Q: The target is a bacterial DUF3850 domain-containing protein: MRQHHDLKSIPDHFQPSTEGRKTFEIRKDDRNFQVGDTVTLHEYCYDYYTGRQVSGRISYIDRFAQQEGYVVFALEWIGMWIVQ

The starting binder is a nanobody, numbered sequentially: QVKLQESGGGLVQPGGSLRLSCASSVPLDDNTNMGWYRQAPGKQRELVAGIYYLRDTKYADSVKGRFTISRDDAKNTVFLQMNSLTTEDTAVYYCNANIRRGGRFEFYWGQGTQVTVSS

Computed backbone of the complex, before any changes:
């Protein structure tokens, strides 16, 4: 039932998430995102991962006014890590 | 002001064990995730083990099965039990607090404790 999703995030989008200013993602729903799923954003710059990660839980999902196949979901951020 | 104080480092032979402790000056509550990082000479600091406030854990692949992180919220303390040590585990080990404040994540670090594995 609950799934985990690993997604790339460019620095310009990643930084506001770490600051709590960005608490949502707009993604193509090719993963069947569900409320209660966990998401880890992996900061990705050009052709490499920086090592920063932020994890959250999906709290709300909406498709209102989105292009076909796209979803916006809200995240409650729960942890951040710096990996190699 | 967040203060983290590590203890338990030292010299140990290969195959031996050590237990690191980290005392925190702030409550280990549902905004606080704790971790252990290490830095060997000439290498970047790497995450060794992390523990979320909900007690879920994560480990570097190189220590999985040998190291165990735990937390005692009543004592504001986090531990790292290190078993089956090898020379590759030689490093300065840093306690880390990752605290969510106002929607932001803030990182605080201890001063580090040396672990040396040598025959």
């Amino acid at each position: 039932m609950r799934q985990h999703h690993d997604l790339k995030s460019i620095p310009d989008h990643f930084q506001p998430s770490t600051e709590g200013r960005k608490t949502f993602e707009i993604r193509k729903d090719d993963r069947n995102f569900q409320v209660g799923d966990t998401v880890t954003l992996h900061e990705y710059c050009y052709d490499y991962y920086t090592g920063r990660q932020v994890s959250g839980r999906i709290s709300y999902i909406d498709r209102f006014a989105q292009q076909e196949g796209y979803v916006v979901f809200a995240l409650e951020w729960i942890g951040m890590w710096i990996v190699q | 002001q967040v203060k983290l104080q590590e203890s338990g480092g030292g010299l140990v032979q290969p195959g031996g064990s050590l237990r690191l402790s980290c005392a925190s000056s702030v409550p280990l509550d549902d905004n606080t995730n704790m971790g252990w990082y290490r830095q060997a000479p000439g290498k970047q600091r790497e995450l060794v083990a992390g523990i979320y406030y909900l007690r879920d854990t994560k480990y570097a692949d190189s220590v999985k099965g040998r190291f165990t992180i735990s937390r005692d919220d009543a004592k504001n303390t986090v531990f790292l039990q290190m078993n089956s040590l090898t020379t590759e585990d030689t490093a300065v080990y840093y306690c880390n607090a990752n605290i969510r404040r106002g929607g932001r994540f803030e990182f605080y670090w201890g001063q580090g404790t040396q672990v040396t594995v040598s025959s």

A: Every gain, loss or tie described here, like every structure, is computed rather than measured.

Q: The binder's Lys58, in CDR2, rests against target Trp81. Is the interaction likely to be reinforced by K58I?

A: Yes, it is predicted to be reinforced, and this variant becomes the current lead. Ile58 also rests against Trp81, and its branched, uncharged side chain probably suits the indole ring better than a flexible, charged lysine.

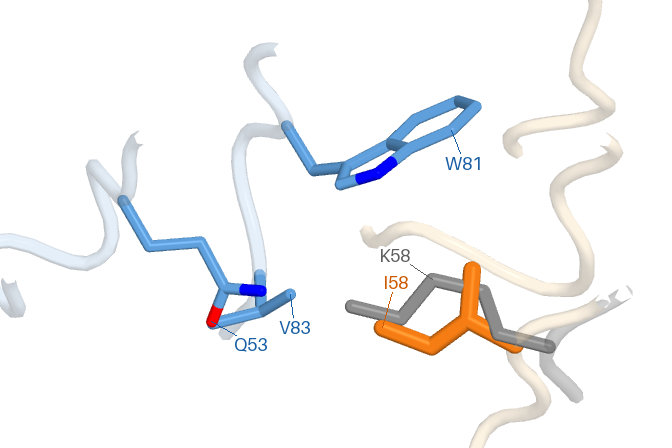
K58I beside target Gln53, Trp81 and Val83, with the old side chain gray, the new one orange and target residues blue. Here and below, any dashes link polar atoms that lie close in one sampled model; the discussion ignores those that don't recur across predictions.

Q: Binder Thr32 in CDR1 has no stable target contact, and Arg100 in CDR3 only grazes target Trp77. Would T32V with R100K likely compromise the binder's hold?

A: Unlikely; the hold is predicted to tighten, and both replacements are kept. Val32 makes no stable contact either, while Lys100 hydrogen-bonds to the Trp77 backbone. That bond may help, but the two effects cannot be separated.

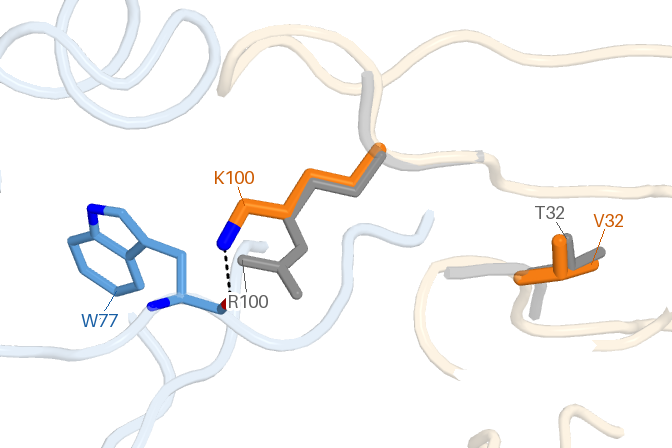
R100K and T32V, shown with target Trp77.

Q: Binder Asp56 in CDR2 has no lasting contact, while Gly103 in CDR3 shares a backbone hydrogen bond with target Gly20. Imagine the current lead with only D56N and G103Q added. How would its affinity compare?

A: Predicted affinity is much lower, so the pair is dropped. The variant cannot be placed reliably on the target. Glycine may allow a backbone bend that glutamine resists, though D56N could contribute.

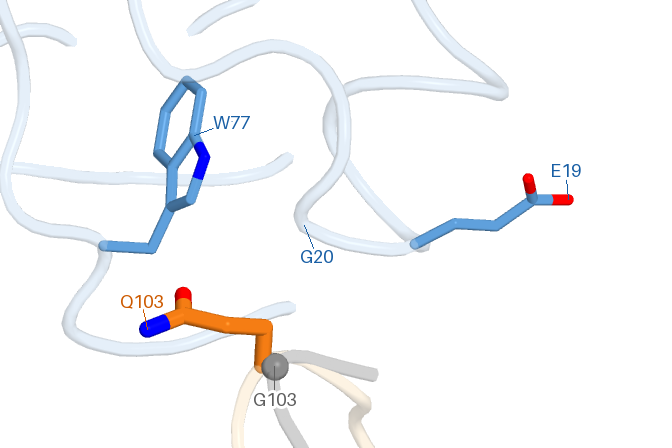
G103Q near target Glu19, Gly20 and Trp77.

Q: Binder Gly35 in CDR1 brushes target Trp81. What does G35F do to binding, together with G103T at the glycine bonded to target Gly20?

A: The pair greatly weakens predicted binding and is discarded, with no dependable bound structure. Phenylalanine may crowd Trp81, and branched threonine may distort the CDR3 loop.

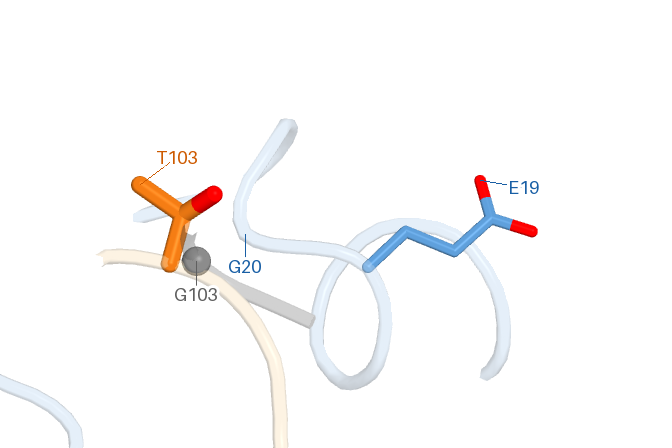
G103T beside target Glu19 and Gly20.

Q: In CDR3, Asn96 lightly touches target Trp81, and Gly102 skims target Glu19. What happens to affinity when N96Y and G102A are introduced?

A: Computed affinity falls sharply, and the current lead stands. No clear binding arrangement emerges. Both replacements add bulk close to the target, perhaps where there is little room.

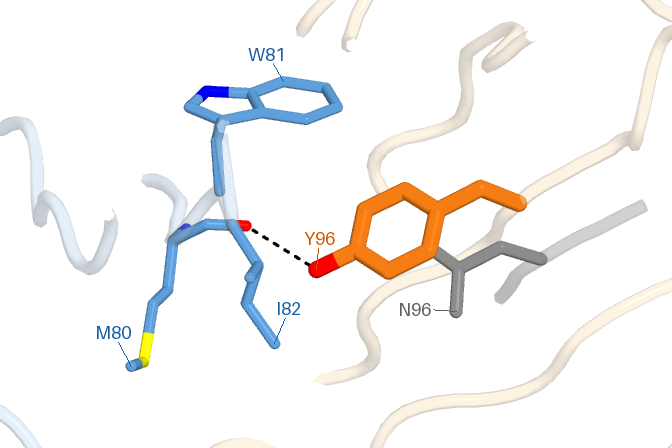
N96Y with target Met80, Trp81 and Ile82.

Q: Binder Gly103 bonds to target Gly20, and its neighbor Arg104 lies against target Glu19, forming a salt bridge. Describe the change in predicted affinity resulting from G103N and R104T.

A: Predicted affinity falls steeply, so neither is kept. The new contacts are uncertain, but threonine cannot supply the positive charge, and asparagine may not match glycine's backbone freedom.

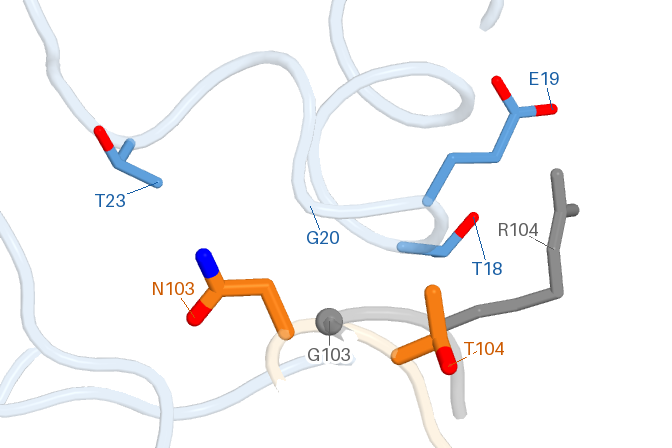
G103N and R104T near target Thr18, Glu19, Gly20 and Thr23.

Q: Asn98 in CDR3 touches target Met80 and hydrogen-bonds to its backbone. Is the interaction likely to be reinforced by N98S, with R104N at the Glu19 salt bridge?

A: No, it is predicted to be badly undermined, and the variant is set aside. Its position on the target is unresolved. Serine may be too short to reach the Met80 backbone, and a neutral asparagine cannot form the salt bridge.

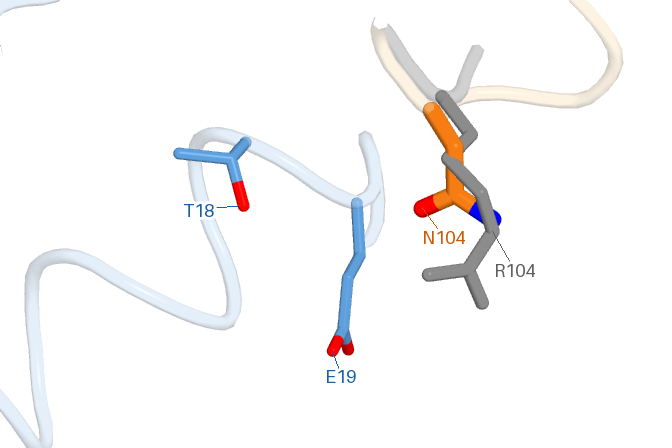
R104N beside target Thr18 and Glu19.

Q: Tyr53 in CDR2 grazes target Ile78, while binder Arg104 pairs with target Glu19. What do Y53A and R104F do to binding?

A: They weaken modelled binding greatly and are dropped. Ala53 has no stable contact, and Phe104 lies against Glu19 without a salt bridge. Binder Tyr52 also loses target Gly79, and binder Phe105 loses its packing and backbone bond with target Thr18, suggesting that the disturbance spreads along both loops.

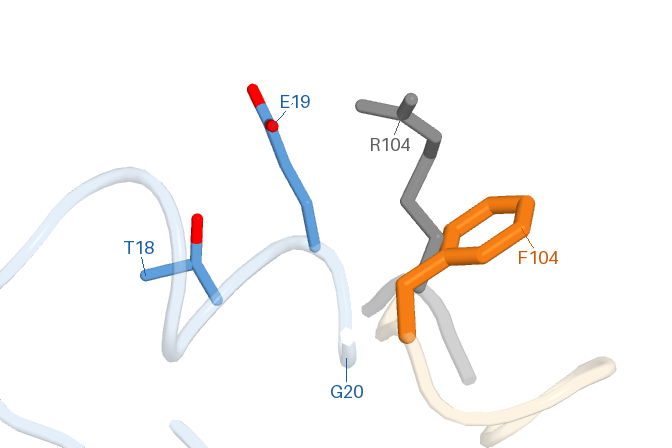
R104F with target Thr18, Glu19 and Gly20.

Q: Gly50 in CDR2 just reaches target Trp81. Would G50M, with R104N at the Glu19 salt bridge, likely compromise the hold?

A: Yes, the prediction is a severely compromised hold, so the current lead stays. With no trustworthy complex, the cause is a guess: methionine may crowd Trp81, adding to the loss of arginine's charge.

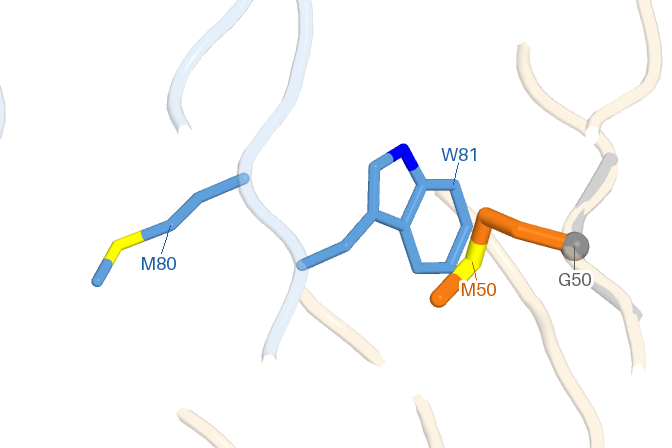
G50M overlaid on the earlier design's pose, with target Met80 and Trp81.

Q: Phe105 in CDR3 nestles among target Thr18, Val54, Trp77, Ile78, Gly79 and Met80, and shares a backbone bond with Thr18. Imagine a variant with F105L, plus D56N at a position without stable contact. How would its affinity compare?

A: Its expected affinity is far lower, and it is not kept. No convincing bound structure results. Leucine is hydrophobic but may not fill the site as a broad, flat ring does, although D56N again clouds the comparison.

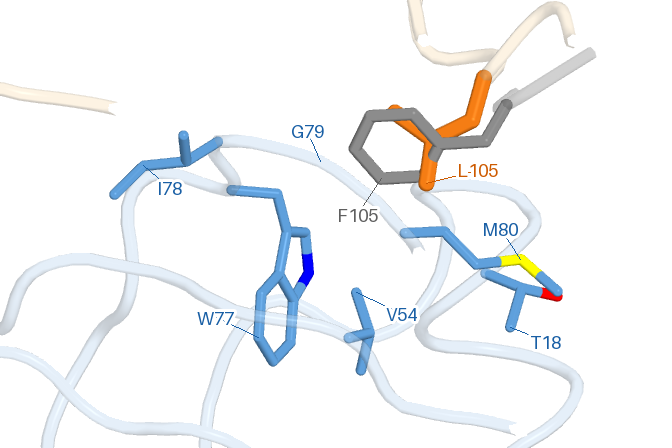
F105L among target Thr18, Val54, Trp77, Ile78, Gly79 and Met80.

Q: Tyr52 in CDR2 hydrogen-bonds to target Ser55 and Trp81 and lies against Ile78, Gly79 and Trp81. Binder Gly50 brushes that same tryptophan. What do G50Y and Y52E do to binding?

A: They sharply weaken predicted binding and are discarded. The binder's placement is uncertain, but a large ring at position 50 may not fit, and glutamate puts charge beside a largely nonpolar surface.

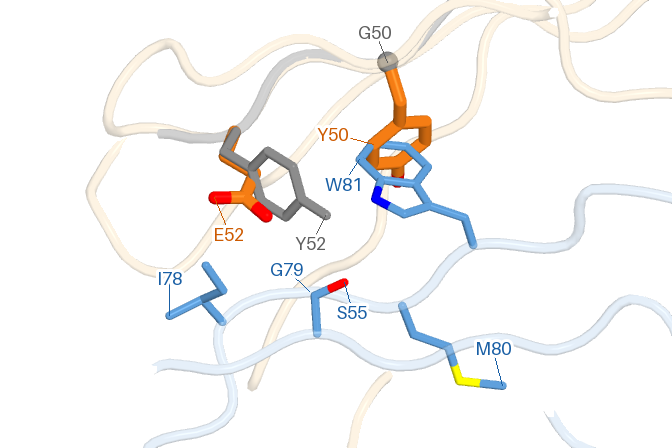
Y52E and G50Y overlaid on the earlier design's pose, with target Ser55 and Ile78 through Trp81.

Q: Binder Phe105 occupies the site between target Thr18 and Met80, and binder Phe107 covers target Met80, Trp81 and Ile82. What happens to affinity with F105Y and F107V?

A: Modelled affinity plunges, leaving the current lead in place and no reliable contacts to inspect. The added hydroxyl may be costly to bury, while valine offers much less surface than phenylalanine.

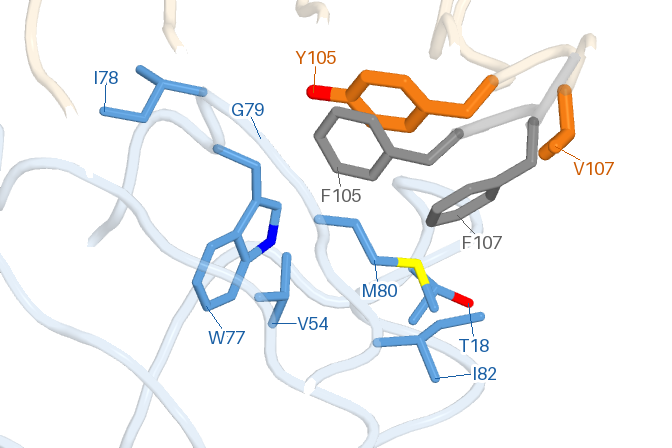
F105Y and F107V overlaid on the earlier design's pose, with target residues including Thr18, Trp77, Met80 and Ile82.

Q: Binder Tyr52 and Phe107 both touch target Trp81 and nearby strand residues. Describe the change in predicted affinity resulting from Y52D and F107Y.

A: Predicted affinity falls, and the variant is dropped. Asp52 touches only target Ile78, which binder Tyr53 now packs against too. Tyr107 bonds to the target's Met80 backbone but packs only against Ile82. The binder also loses the Arg104 salt bridge and the Phe105 backbone bond, so the new hydrogen bond may come at the cost of shifting CDR3.

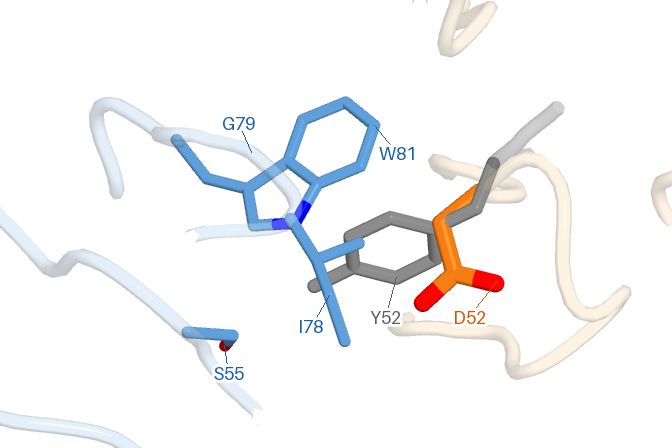
Y52D beside target Ser55, Ile78, Gly79 and Trp81.

Q: Binder Tyr52 bonds to target Ser55 and Trp81, while binder Tyr53 only skims target Ile78. Is the interaction likely to be reinforced by Y52D with Y53H?

A: Yes, reinforcement is predicted, and both join the current lead. The Tyr52 hydrogen bonds go, but binder Asp52, His53 and Leu54 all pack against Ile78. Smaller side chains may let CDR2 settle around it. Y52D is thus tolerable in this pairing, which casts suspicion on F107Y in the previous variant.

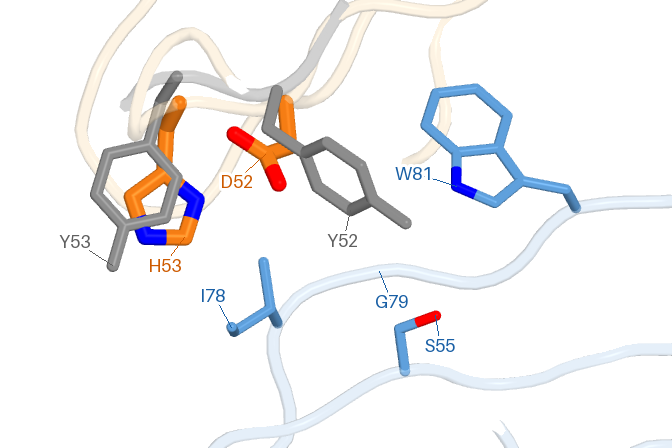
Y52D and Y53H with target Ser55, Ile78, Gly79 and Trp81.

Q: Binder Gly50 still grazes target Trp81, and Arg104 still pairs with target Glu19. Would G50D and R104Q likely compromise the hold?

A: Yes, a much looser hold is expected, and neither is kept. There is no credible bound arrangement. Aspartate may force bulk and charge against Trp81, and glutamine lacks the charge to complement Glu19.

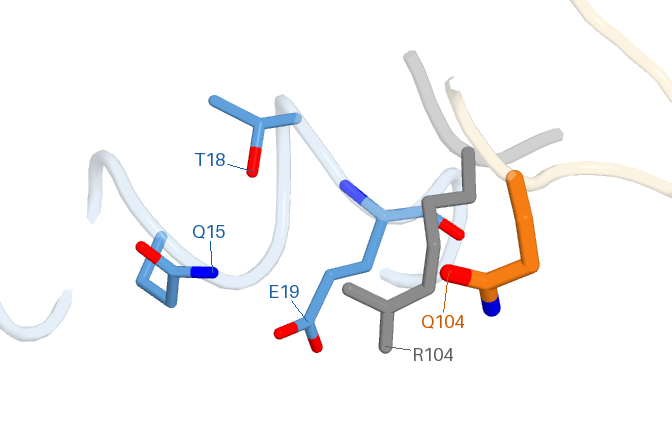
R104Q overlaid on the earlier design's pose, with target Gln15, Thr18 and Glu19.

Q: Ile51 in CDR2 brushes target Trp81, and binder Phe105 fills its site beside target Trp77. Imagine a version differing only by I51M and F105G. How would its affinity compare?

A: Computed affinity is far lower, so the current lead stands. The complex is poorly defined. Removing the ring probably empties a hydrophobic site and loosens the loop, though I51M may share the blame.

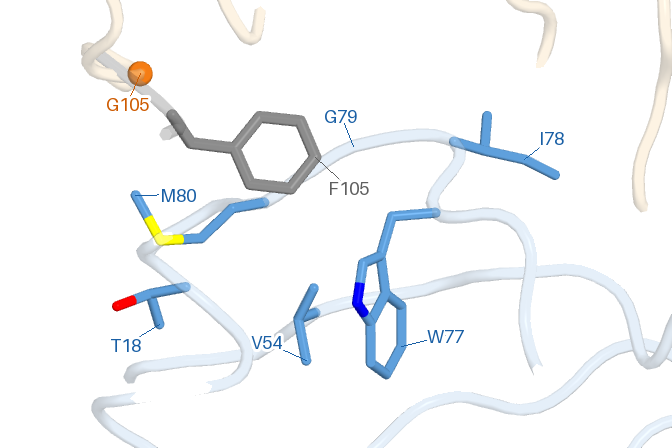
F105G among target Thr18, Val54 and Trp77 through Met80.

Q: Binder Lys100 bonds to the backbone of target Trp77, and Ile51 skims target Trp81. What do I51V and K100R do to binding?

A: Nothing notable; predicted binding holds about steady, and the current lead is unchanged. Val51 still skims Trp81, while Arg100 loses the bond and only grazes target Gly20 and Trp77. The lysine's bond may matter little, unless I51V offsets its loss.

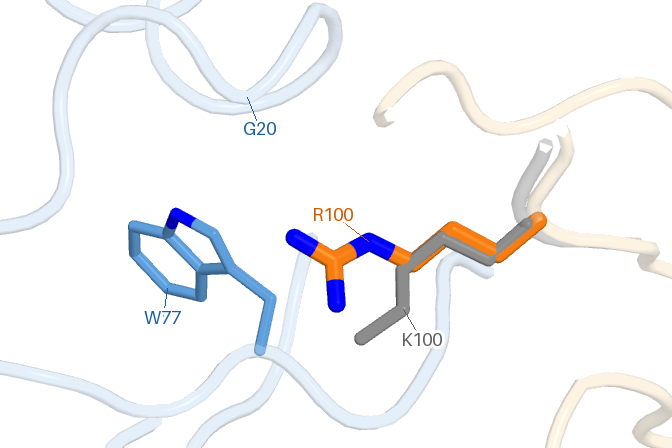
K100R near target Gly20 and Trp77.

Q: Binder His53 rests on target Ile78, and Phe107 on target Met80, Trp81 and Ile82. What happens to affinity when H53M and F107V are introduced?

A: Predicted affinity falls a long way, and both are dropped. Met53 keeps the Ile78 contact, but Val107 has no stable partner. Binder Asn33 loses its bond to the Ile78 backbone, Asp52 its packing with Ile78, and Asn98 its packing with Met80. Valine is probably too short here, and the missing ring may unsettle the wider interface.

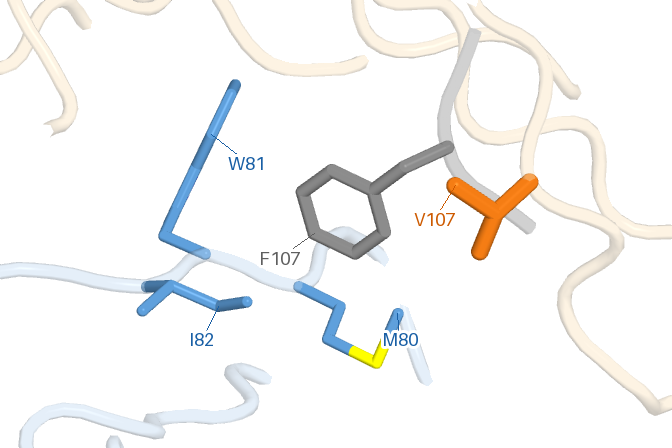
F107V beside target Met80, Trp81 and Ile82.

Q: Binder Ile51 lightly touches target Trp81, and Leu54 in CDR2 leans on target Ile78. Describe the change in predicted affinity resulting from I51V and L54V.

A: Predicted affinity rises, and both are carried forward. The valines keep the same partners, so the contacts do not explain the gain. Since I51V also appears in a neutral variant, a more compact residue at binder position 54 may help, but neither replacement is tested alone.

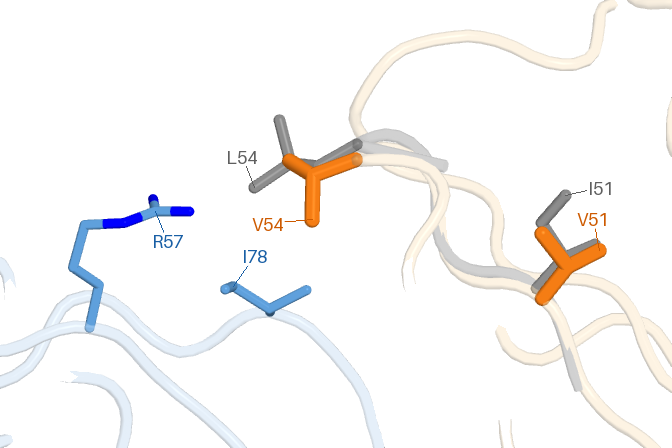
L54V and I51V, shown with target Arg57 and Ile78.

Q: Which design is best overall?

A: It carries T32V, I51V, Y52D, Y53H, L54V, K58I and R100K, and is predicted to bind far better than the start, with a confidently modelled interface: QVKLQESGGGLVQPGGSLRLSCASSVPLDDNVNMGWYRQAPGKQRELVAGVDHVRDTIYADSVKGRFTISRDDAKNTVFLQMNSLTTEDTAVYYCNANIKRGGRFEFYWGQGTQVTVSS

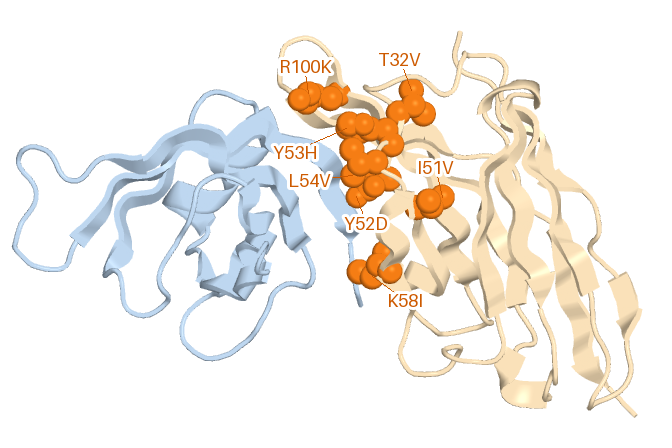
The whole final complex, with the target pale blue, the binder pale orange and side chains that differ from the start as orange spheres.

Q: What does this target want from a binder?

A: The predictions favor gripping the target strand from Trp77 to Ile82. Binder Asn33, Tyr37, Asn98 and Lys100 hydrogen-bond to its backbone. Hydrophobic Leu47 and Ile58 cover target Trp81, and the modestly sized Asp52, His53 and Val54 of CDR2 gather around target Ile78. In CDR3, the predictions favor phenylalanines at 105 and 107 for the nonpolar surface around target Met80, flexible Gly103 opposite target Gly20, and positive Arg104 opposite target Glu19.

They disfavor shrinking or hydroxylating those rings, removing that charge, or adding bulk at binder Gly35, Gly50, Asn96, Gly102 or Gly103. These warnings all come from paired replacements, so they are firmest where losses recur, at binder positions 50, 103, 104, 105 and 107.